A minibinder against a cyanobacterial pentapeptide repeat protein

The surface covered by this binder consisted of the end of a helix and a row of neighbouring loops on a pentapeptide repeat-containing protein from Cyanophyceae. It was a largely polar patch, with exposed backbone, several acidic side chains and an isoleucine among them. The binder, 69 residues long, lay against it mainly through its first two helices.

The target sequence was: MKLSKIIAPLTLFAALLFTGAARAENPDHVVRLLRTNQCQGCDLAGADLAEEHFIGADLREADLTGANLSYSNLEGADLTGADLTGANLTGAMVTNATLENARLIQVDFTAAKLYDVNVAGAIMEQLILTDAEVVETPIGIGGDAEQFDPSQFE

The starting binder was: DDDDDDDDDDDEARFSKFISGLTSFATRRRARGKPAAETKKFVERLAKEEGYDIDGPHKEHFERVFELA

Backbone model:
């Protein structure tokens, strides 16, 4: 139907080669993620996922480069092997997530909550952890994170 | 009832998304040897925050998540 007219791999391909602004997500993958929490290997580059709920989502091997995940809830999400290079996780709830073998290059974790996050094997470079709450997460920083106390929340 | 509301599909999809995530979460924590009681506490809090009653219409789905923890 109209999908063959929208197959513009040349435009996406050209953007990847020439402009550096070629972080166009796959819209079907964004819909799949938003409806099912199941998006292993998805192309979510540059996607606007702010304030969305992704509790326990399967994002293994996903391309989240440059994605906006600010104020999202990623608690318990599986981001094993995901590429988060340049992603914005300002204010995100990352508690109990798995970032095993993920690429965390130039990631903005400002004010994020990182309790008991598995970062084994992750590539961590140029992280922003201003005001992040980092507990039991060996992310390689000395952050000023405020201690989160789940018992007090009850 | 032949109500012309399409919200049943949206509610089911929203819950299906949520419970799929919790199932994966609990399964991963068990595989890593995390304490089941701790995982159940997280599941209960997350359900409450998402507006679900663990003793409500979806009780059986939450019970399966607790069994996986």

All structures were computed, and the effect of each sequence change was inferred from the modelled interface rather than measured. Every mutant was made from the best design so far, the baseline, and compared with it. Substitutions always refer to the binder.

The first mutant was E49D, in the second helix, where the glutamate sat close to the like charge of the target's E75. This substitution was expected to leave the complex about as strong as before. The shorter aspartate made no steady contact with the target, so any repulsion it relieved was probably minor. The starting design remained the baseline.

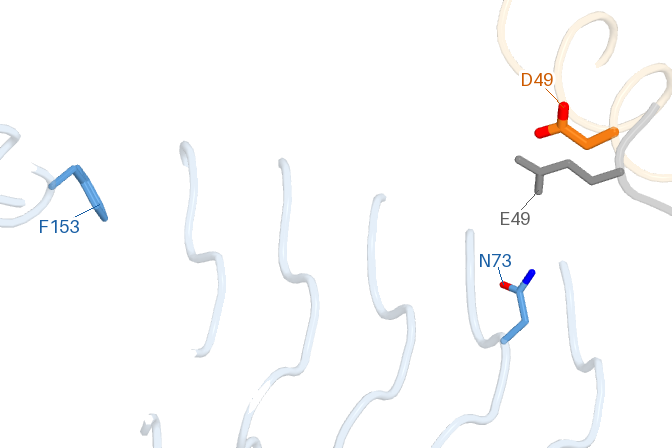
E49D near target N73 and F153, with the old side chain gray, the new one orange and target residues blue, as in all the close-ups. Dashes in these pictures mark polar contacts in a single prediction; the text goes by what most predictions agree on, which may be fewer bonds.

D10Y and K17L came together in the first helix. D10 only grazed the target's R35, whereas K17 lay along target residues L34 to N37, hydrogen-bonding to the backbones of L34 and H53 and, through its own backbone, to N37. The binder bearing both was predicted to underperform the baseline and could not be placed reliably on the target. Leucine cannot replace lysine's side-chain hydrogen bonds, a plausible cause, although D10Y may have contributed.

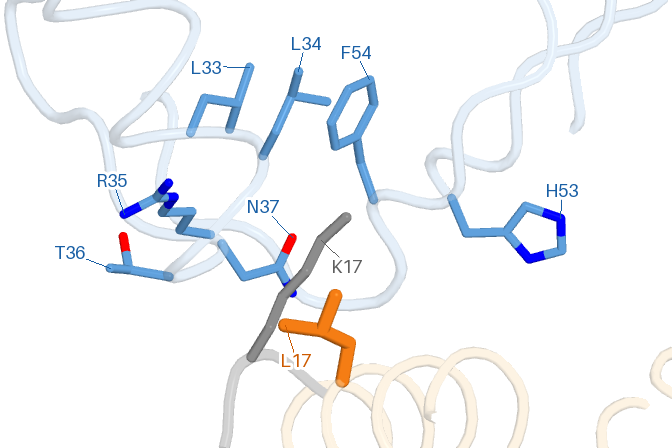
K17L beside target L33 to N37, H53 and F54.

D10K was paired with K34R, in the loop after the first helix. D10 brushed the target's R35, and K34 formed a salt bridge with its D116. Modelled binding dropped, and the binder's position became uncertain. Arginine preserves the charge at 34, while lysine at 10 might be repelled by the target's R35, but the two effects could not be separated.

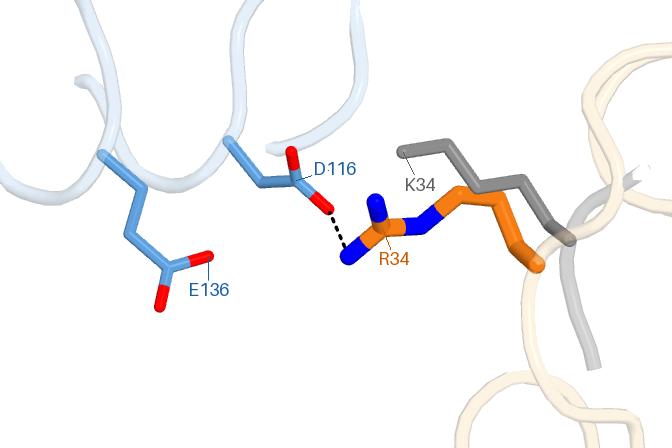
K34R with target D116 and E136.

Another mutant combined A13L and E50D. A13, in the first helix, was marginally in contact with the target's R35; E50, in the second, hydrogen-bonded to target H53 and rested against I55. Once both were introduced, the predicted interaction weakened, leaving no dependable arrangement to inspect. Aspartate may be too short to reach the histidine, though the added bulk at 13 could also have mattered.

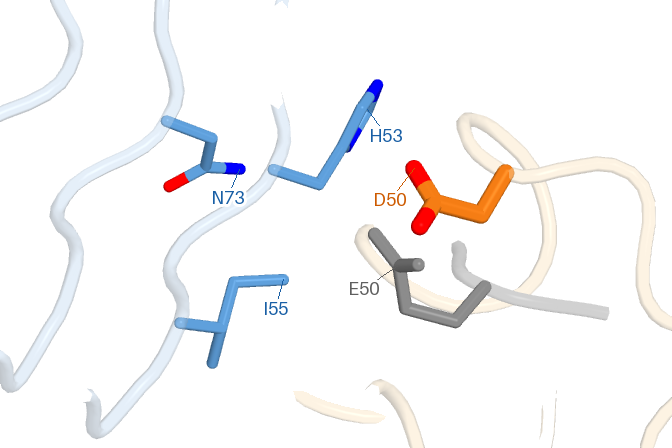
E50D with target H53, I55 and N73.

S20H replaced a first-helix serine that hydrogen-bonded to the target's Q38. In simulations of the complex, this mutant was predicted to bind less favorably than the baseline and did not settle into a clear orientation. The rigid imidazole ring may have been difficult to accommodate beside the target's T36 and Q38.

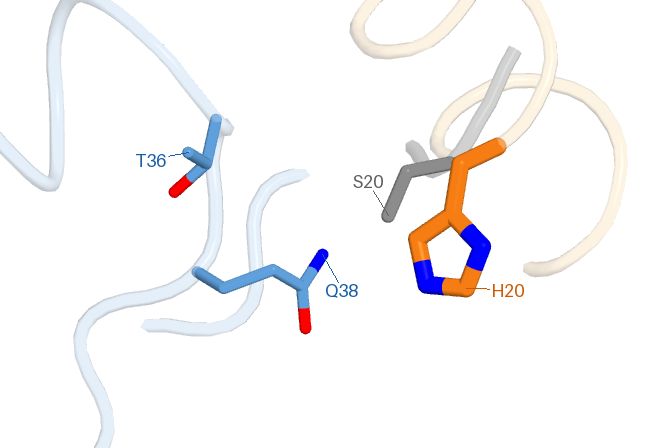
S20H beside target T36 and Q38.

F18M and E50Y altered a first-helix phenylalanine at the fringe of target N37 and I55, and the glutamate that bonded to target H53. The mutant showed poorer predicted binding, with an ill-defined interface. Tyrosine removes the carboxylate and adds a large ring, which might disturb the histidine contact, but the methionine could not be cleared of a role.

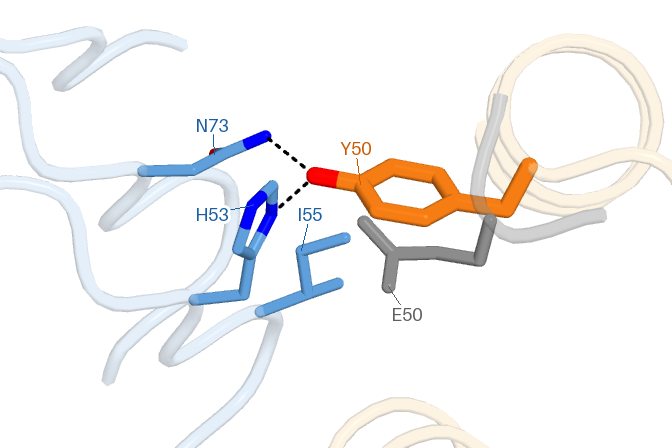
E50Y with target H53, I55 and N73.

S20L and K34P replaced the serine bonded to target Q38 and the lysine paired with target D116. Together they were expected to leave the strength of the complex essentially unchanged, and neither was kept. L20 leaned on the target's T36 and bonded to Q38 through its backbone, while P34 made no lasting contact. The binder's F42 also gained contact with target E75 and G76. Apparently neither the serine hydroxyl nor the salt bridge was indispensable, though the new packing may have offset their loss.

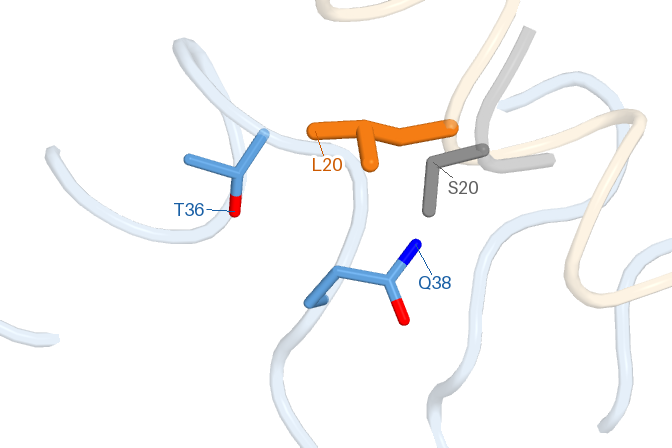
S20L beside target T36 and Q38.

F18N was combined with K41F. F18 skirted target N37 and I55, and K41, in the second helix, had no steady partner on the target. This binder underperformed the baseline in the prediction, and its placement was unreliable. Losing a hydrophobic ring and exposing another elsewhere might have unsettled the binder's own helices, but the contacts did not explain the result.

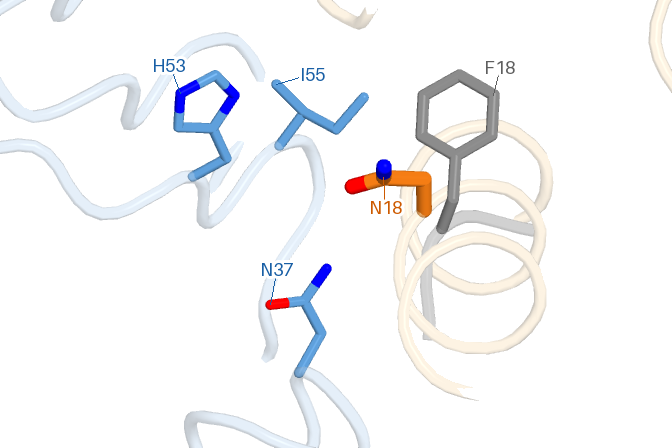
F18N with target N37, H53 and I55.

K17Y changed only the lysine that lay along the end of the target's helix and bonded to the backbones of L34 and H53. Binding fell sharply, according to the model, and no trustworthy complex emerged. Backbone carbonyls at a helix end are good partners for an ammonium group on a flexible stalk, and a stiff, neutral phenol probably could not serve them in the same way.

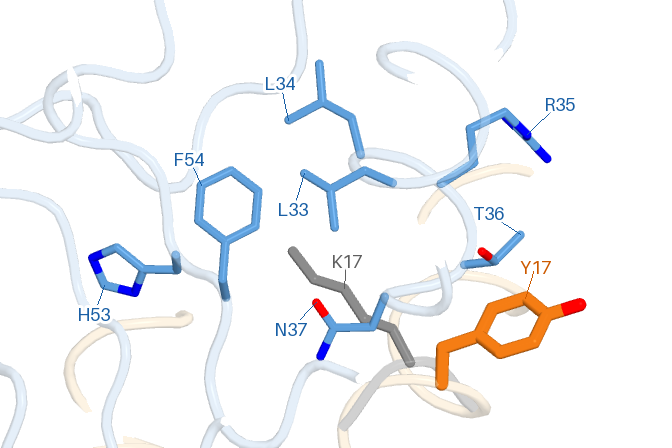
K17Y beside target L33 to N37, H53 and F54.

L46R replaced a second-helix leucine nestled against target I55 and E75. With arginine in place, the predicted interaction weakened greatly and the binding geometry became uncertain. Although the nearby glutamate might seem an inviting partner, this position probably needed to cover the isoleucine with a nonpolar side chain, and burying a charge there would be costly.

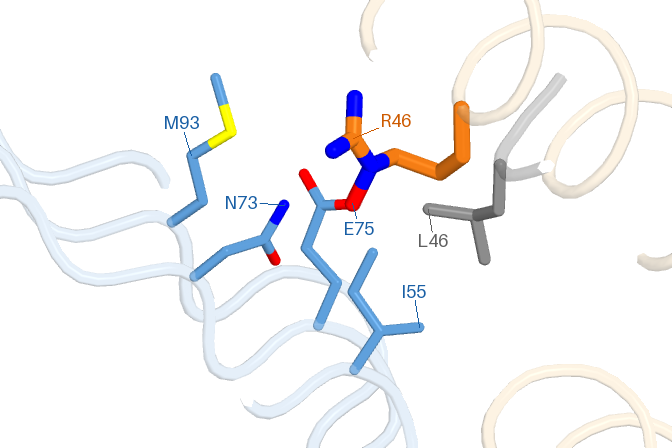
L46R with target I55, N73, E75 and M93.

G21Y put a ring on a first-helix glycine that lightly touched target N37, I55, G56 and A57. The mutant was computed to bind far less favorably than the baseline and had no well-defined position. Glycine's light contacts probably reflected how closely the helix approached these loops, leaving no room for tyrosine.

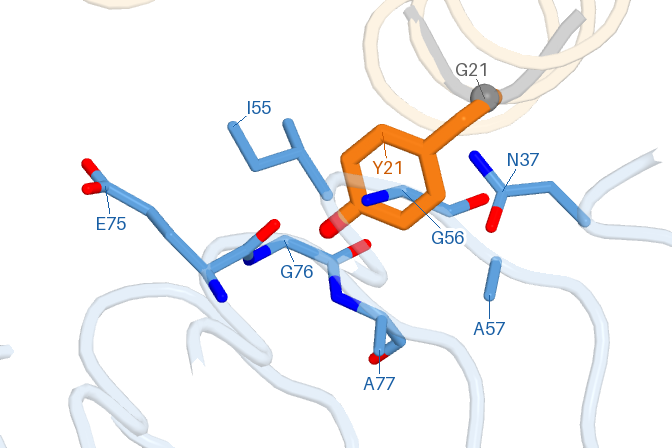
G21Y laid onto the baseline's pose, among target N37, I55 to A57 and E75 to A77.

F25H exchanged a first-helix ring that rested on target G76 and N96. Predicted binding was about the same, and the substitution was not retained. Histidine still lay against G76 and added a hydrogen bond to its backbone, but lost the contact with N96. The site seemed to accept a polar ring as a cover for the exposed glycine.

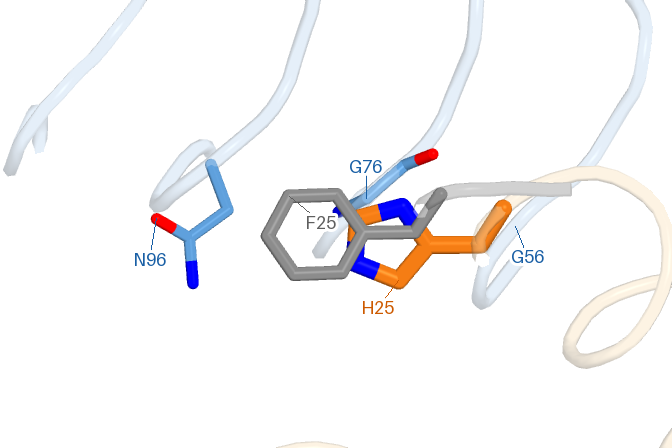
F25H with target G56, G76 and N96.

K17D reversed the charge of the lysine that bonded to the backbones of target L34 and H53. It was expected to weaken the complex severely, and the model found no convincing arrangement. A short carboxylate can neither donate those hydrogen bonds nor sit comfortably near carbonyl oxygens. Together with the leucine and tyrosine results, this suggested a need for lysine's reach and positive tip.

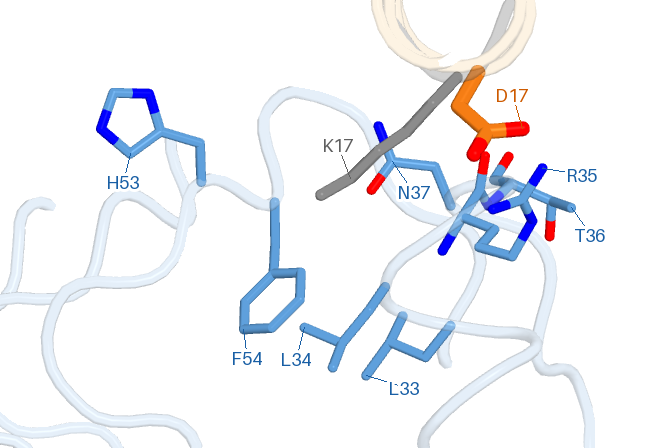
K17D laid onto the baseline's pose, beside target L33 to N37, H53 and F54.

A13Y and E50L replaced the alanine at the edge of target R35 and the glutamate touching target H53 and I55. The binder bearing them was predicted to do worse than the baseline and could not be located with confidence. Leucine might still cover the isoleucine but cannot hydrogen-bond to the histidine. As with the other changes at 50, however, a second substitution clouded the interpretation.

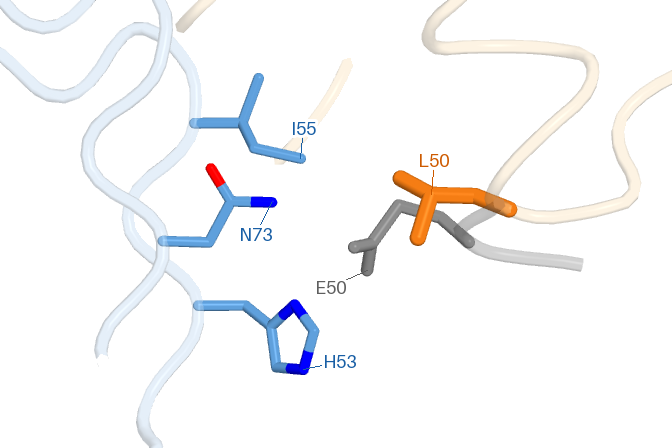
E50L with target H53, I55 and N73.

S24N lengthened a first-helix serine that only just reached target Q38 and G56. Modelled binding rose, and this mutant became the baseline. The asparagine hydrogen-bonded to Q38 and to the backbone of G56. Its amide, both donor and acceptor, probably bridged a gap between these loops that serine was too short to span.

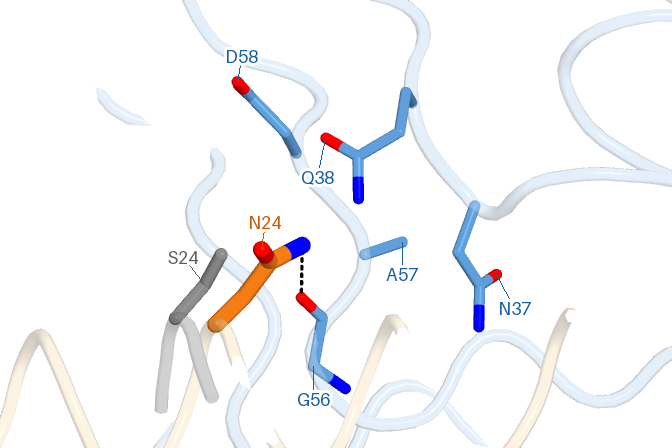
S24N with target N37, Q38 and G56 to D58.

On that background came F18Y and L22Q, both in the first helix. F18 now rested against the target's I55, and L22 grazed the same residue. Once the pair was introduced, the predicted interaction weakened markedly, with no reliable binding mode. Both substitutions added polarity around the isoleucine and may have spoiled its hydrophobic cover or the binder's core; their shares were unknown.

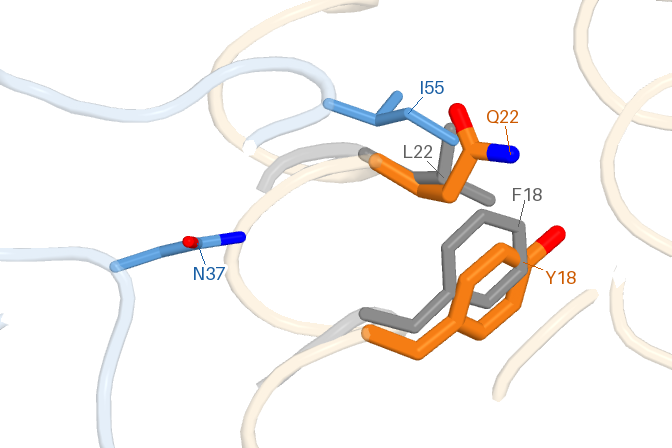
F18Y and L22Q with target N37 and I55.

F25Y and L46M were also made on the S24N baseline, where F25 lay on target G76 and N96, and L46 on target I55 and E75. In simulations this mutant was predicted to bind far more favorably, and it became the new baseline. Y25 retained the contact with G76 but not N96, and M46 kept both of leucine's partners. Elsewhere, the binder's N24 gained a hydrogen bond to the backbone of target N37, and its F42 came against target I55 and E75. Methionine, flexible yet nonpolar, may have let the helices settle closer, but neither substitution was tested alone, so the gain belonged to the pair.

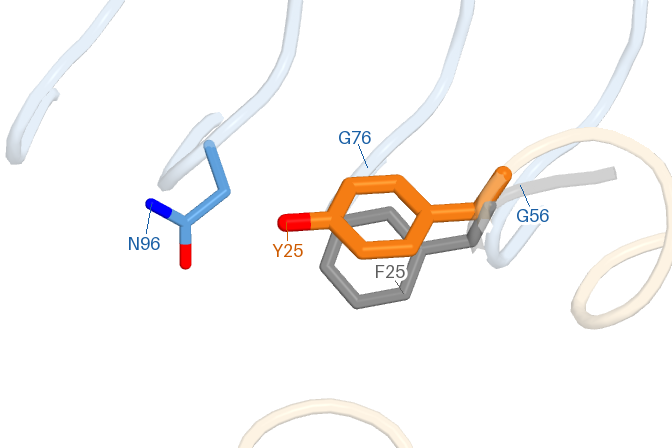
F25Y with target G56, G76 and N96.

S20N was then paired with E63Q. S20 now hydrogen-bonded to the backbone of target T36 as well as to Q38, while E63, in the third helix, made no steady target contact. The mutant showed essentially unchanged predicted binding and was not adopted. N20 kept the T36 bond but lost the one to Q38, and Q63 remained uninvolved, again suggesting some latitude at position 20.

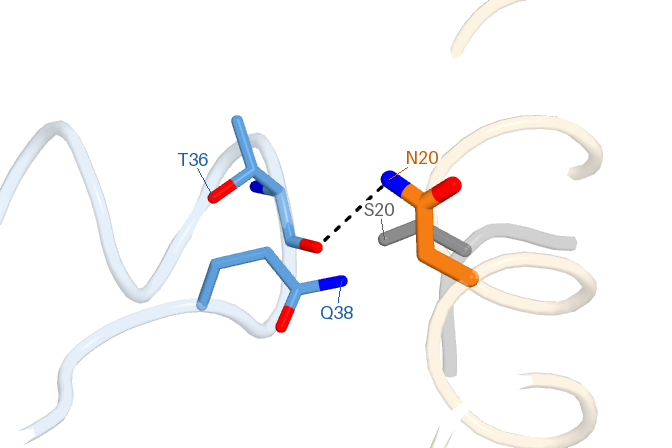
S20N beside target T36 and Q38.

The best design overall therefore carried S24N, F25Y and L46M. It was predicted to bind far better than the starting binder, with a confidently modelled interface.

Its sequence was: DDDDDDDDDDDEARFSKFISGLTNYATRRRARGKPAAETKKFVERMAKEEGYDIDGPHKEHFERVFELA

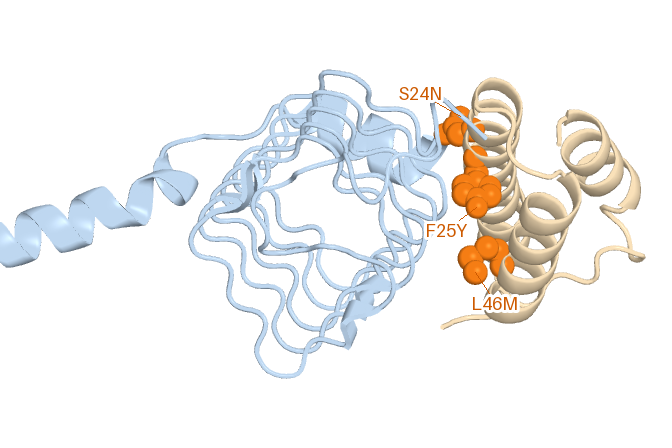
The whole final complex, with the target pale blue, the binder pale orange and the side chains that differ from the start as orange spheres.

For this target, the predictions favored a binder that satisfied exposed backbone while enclosing the target's I55 in nonpolar side chains. On the binder's first helix, that meant lysine at 17 for the backbones of target L34 and H53, glycine at the close approach of 21, asparagine at 24 for target N37, Q38 and G56, and a ring at 25 over target G76. The binder's F18, F42 and M46 supplied the hydrophobic cover, with tyrosine at 25 and methionine at 46 supported only as a pair.

Around that centre, the binder's R28 and R45 formed salt bridges with target D78 and E75, respectively, although neither was varied. Glutamate at binder position 50, bonded to target H53, seemed worth keeping, on the evidence of double mutants only. Positions 34, 49 and 63 looked more forgiving, as did 20 apart from histidine. The predictions argued most strongly against replacing K17, crowding position 21, placing a positive charge at 46, or making 18 and 22 more polar together.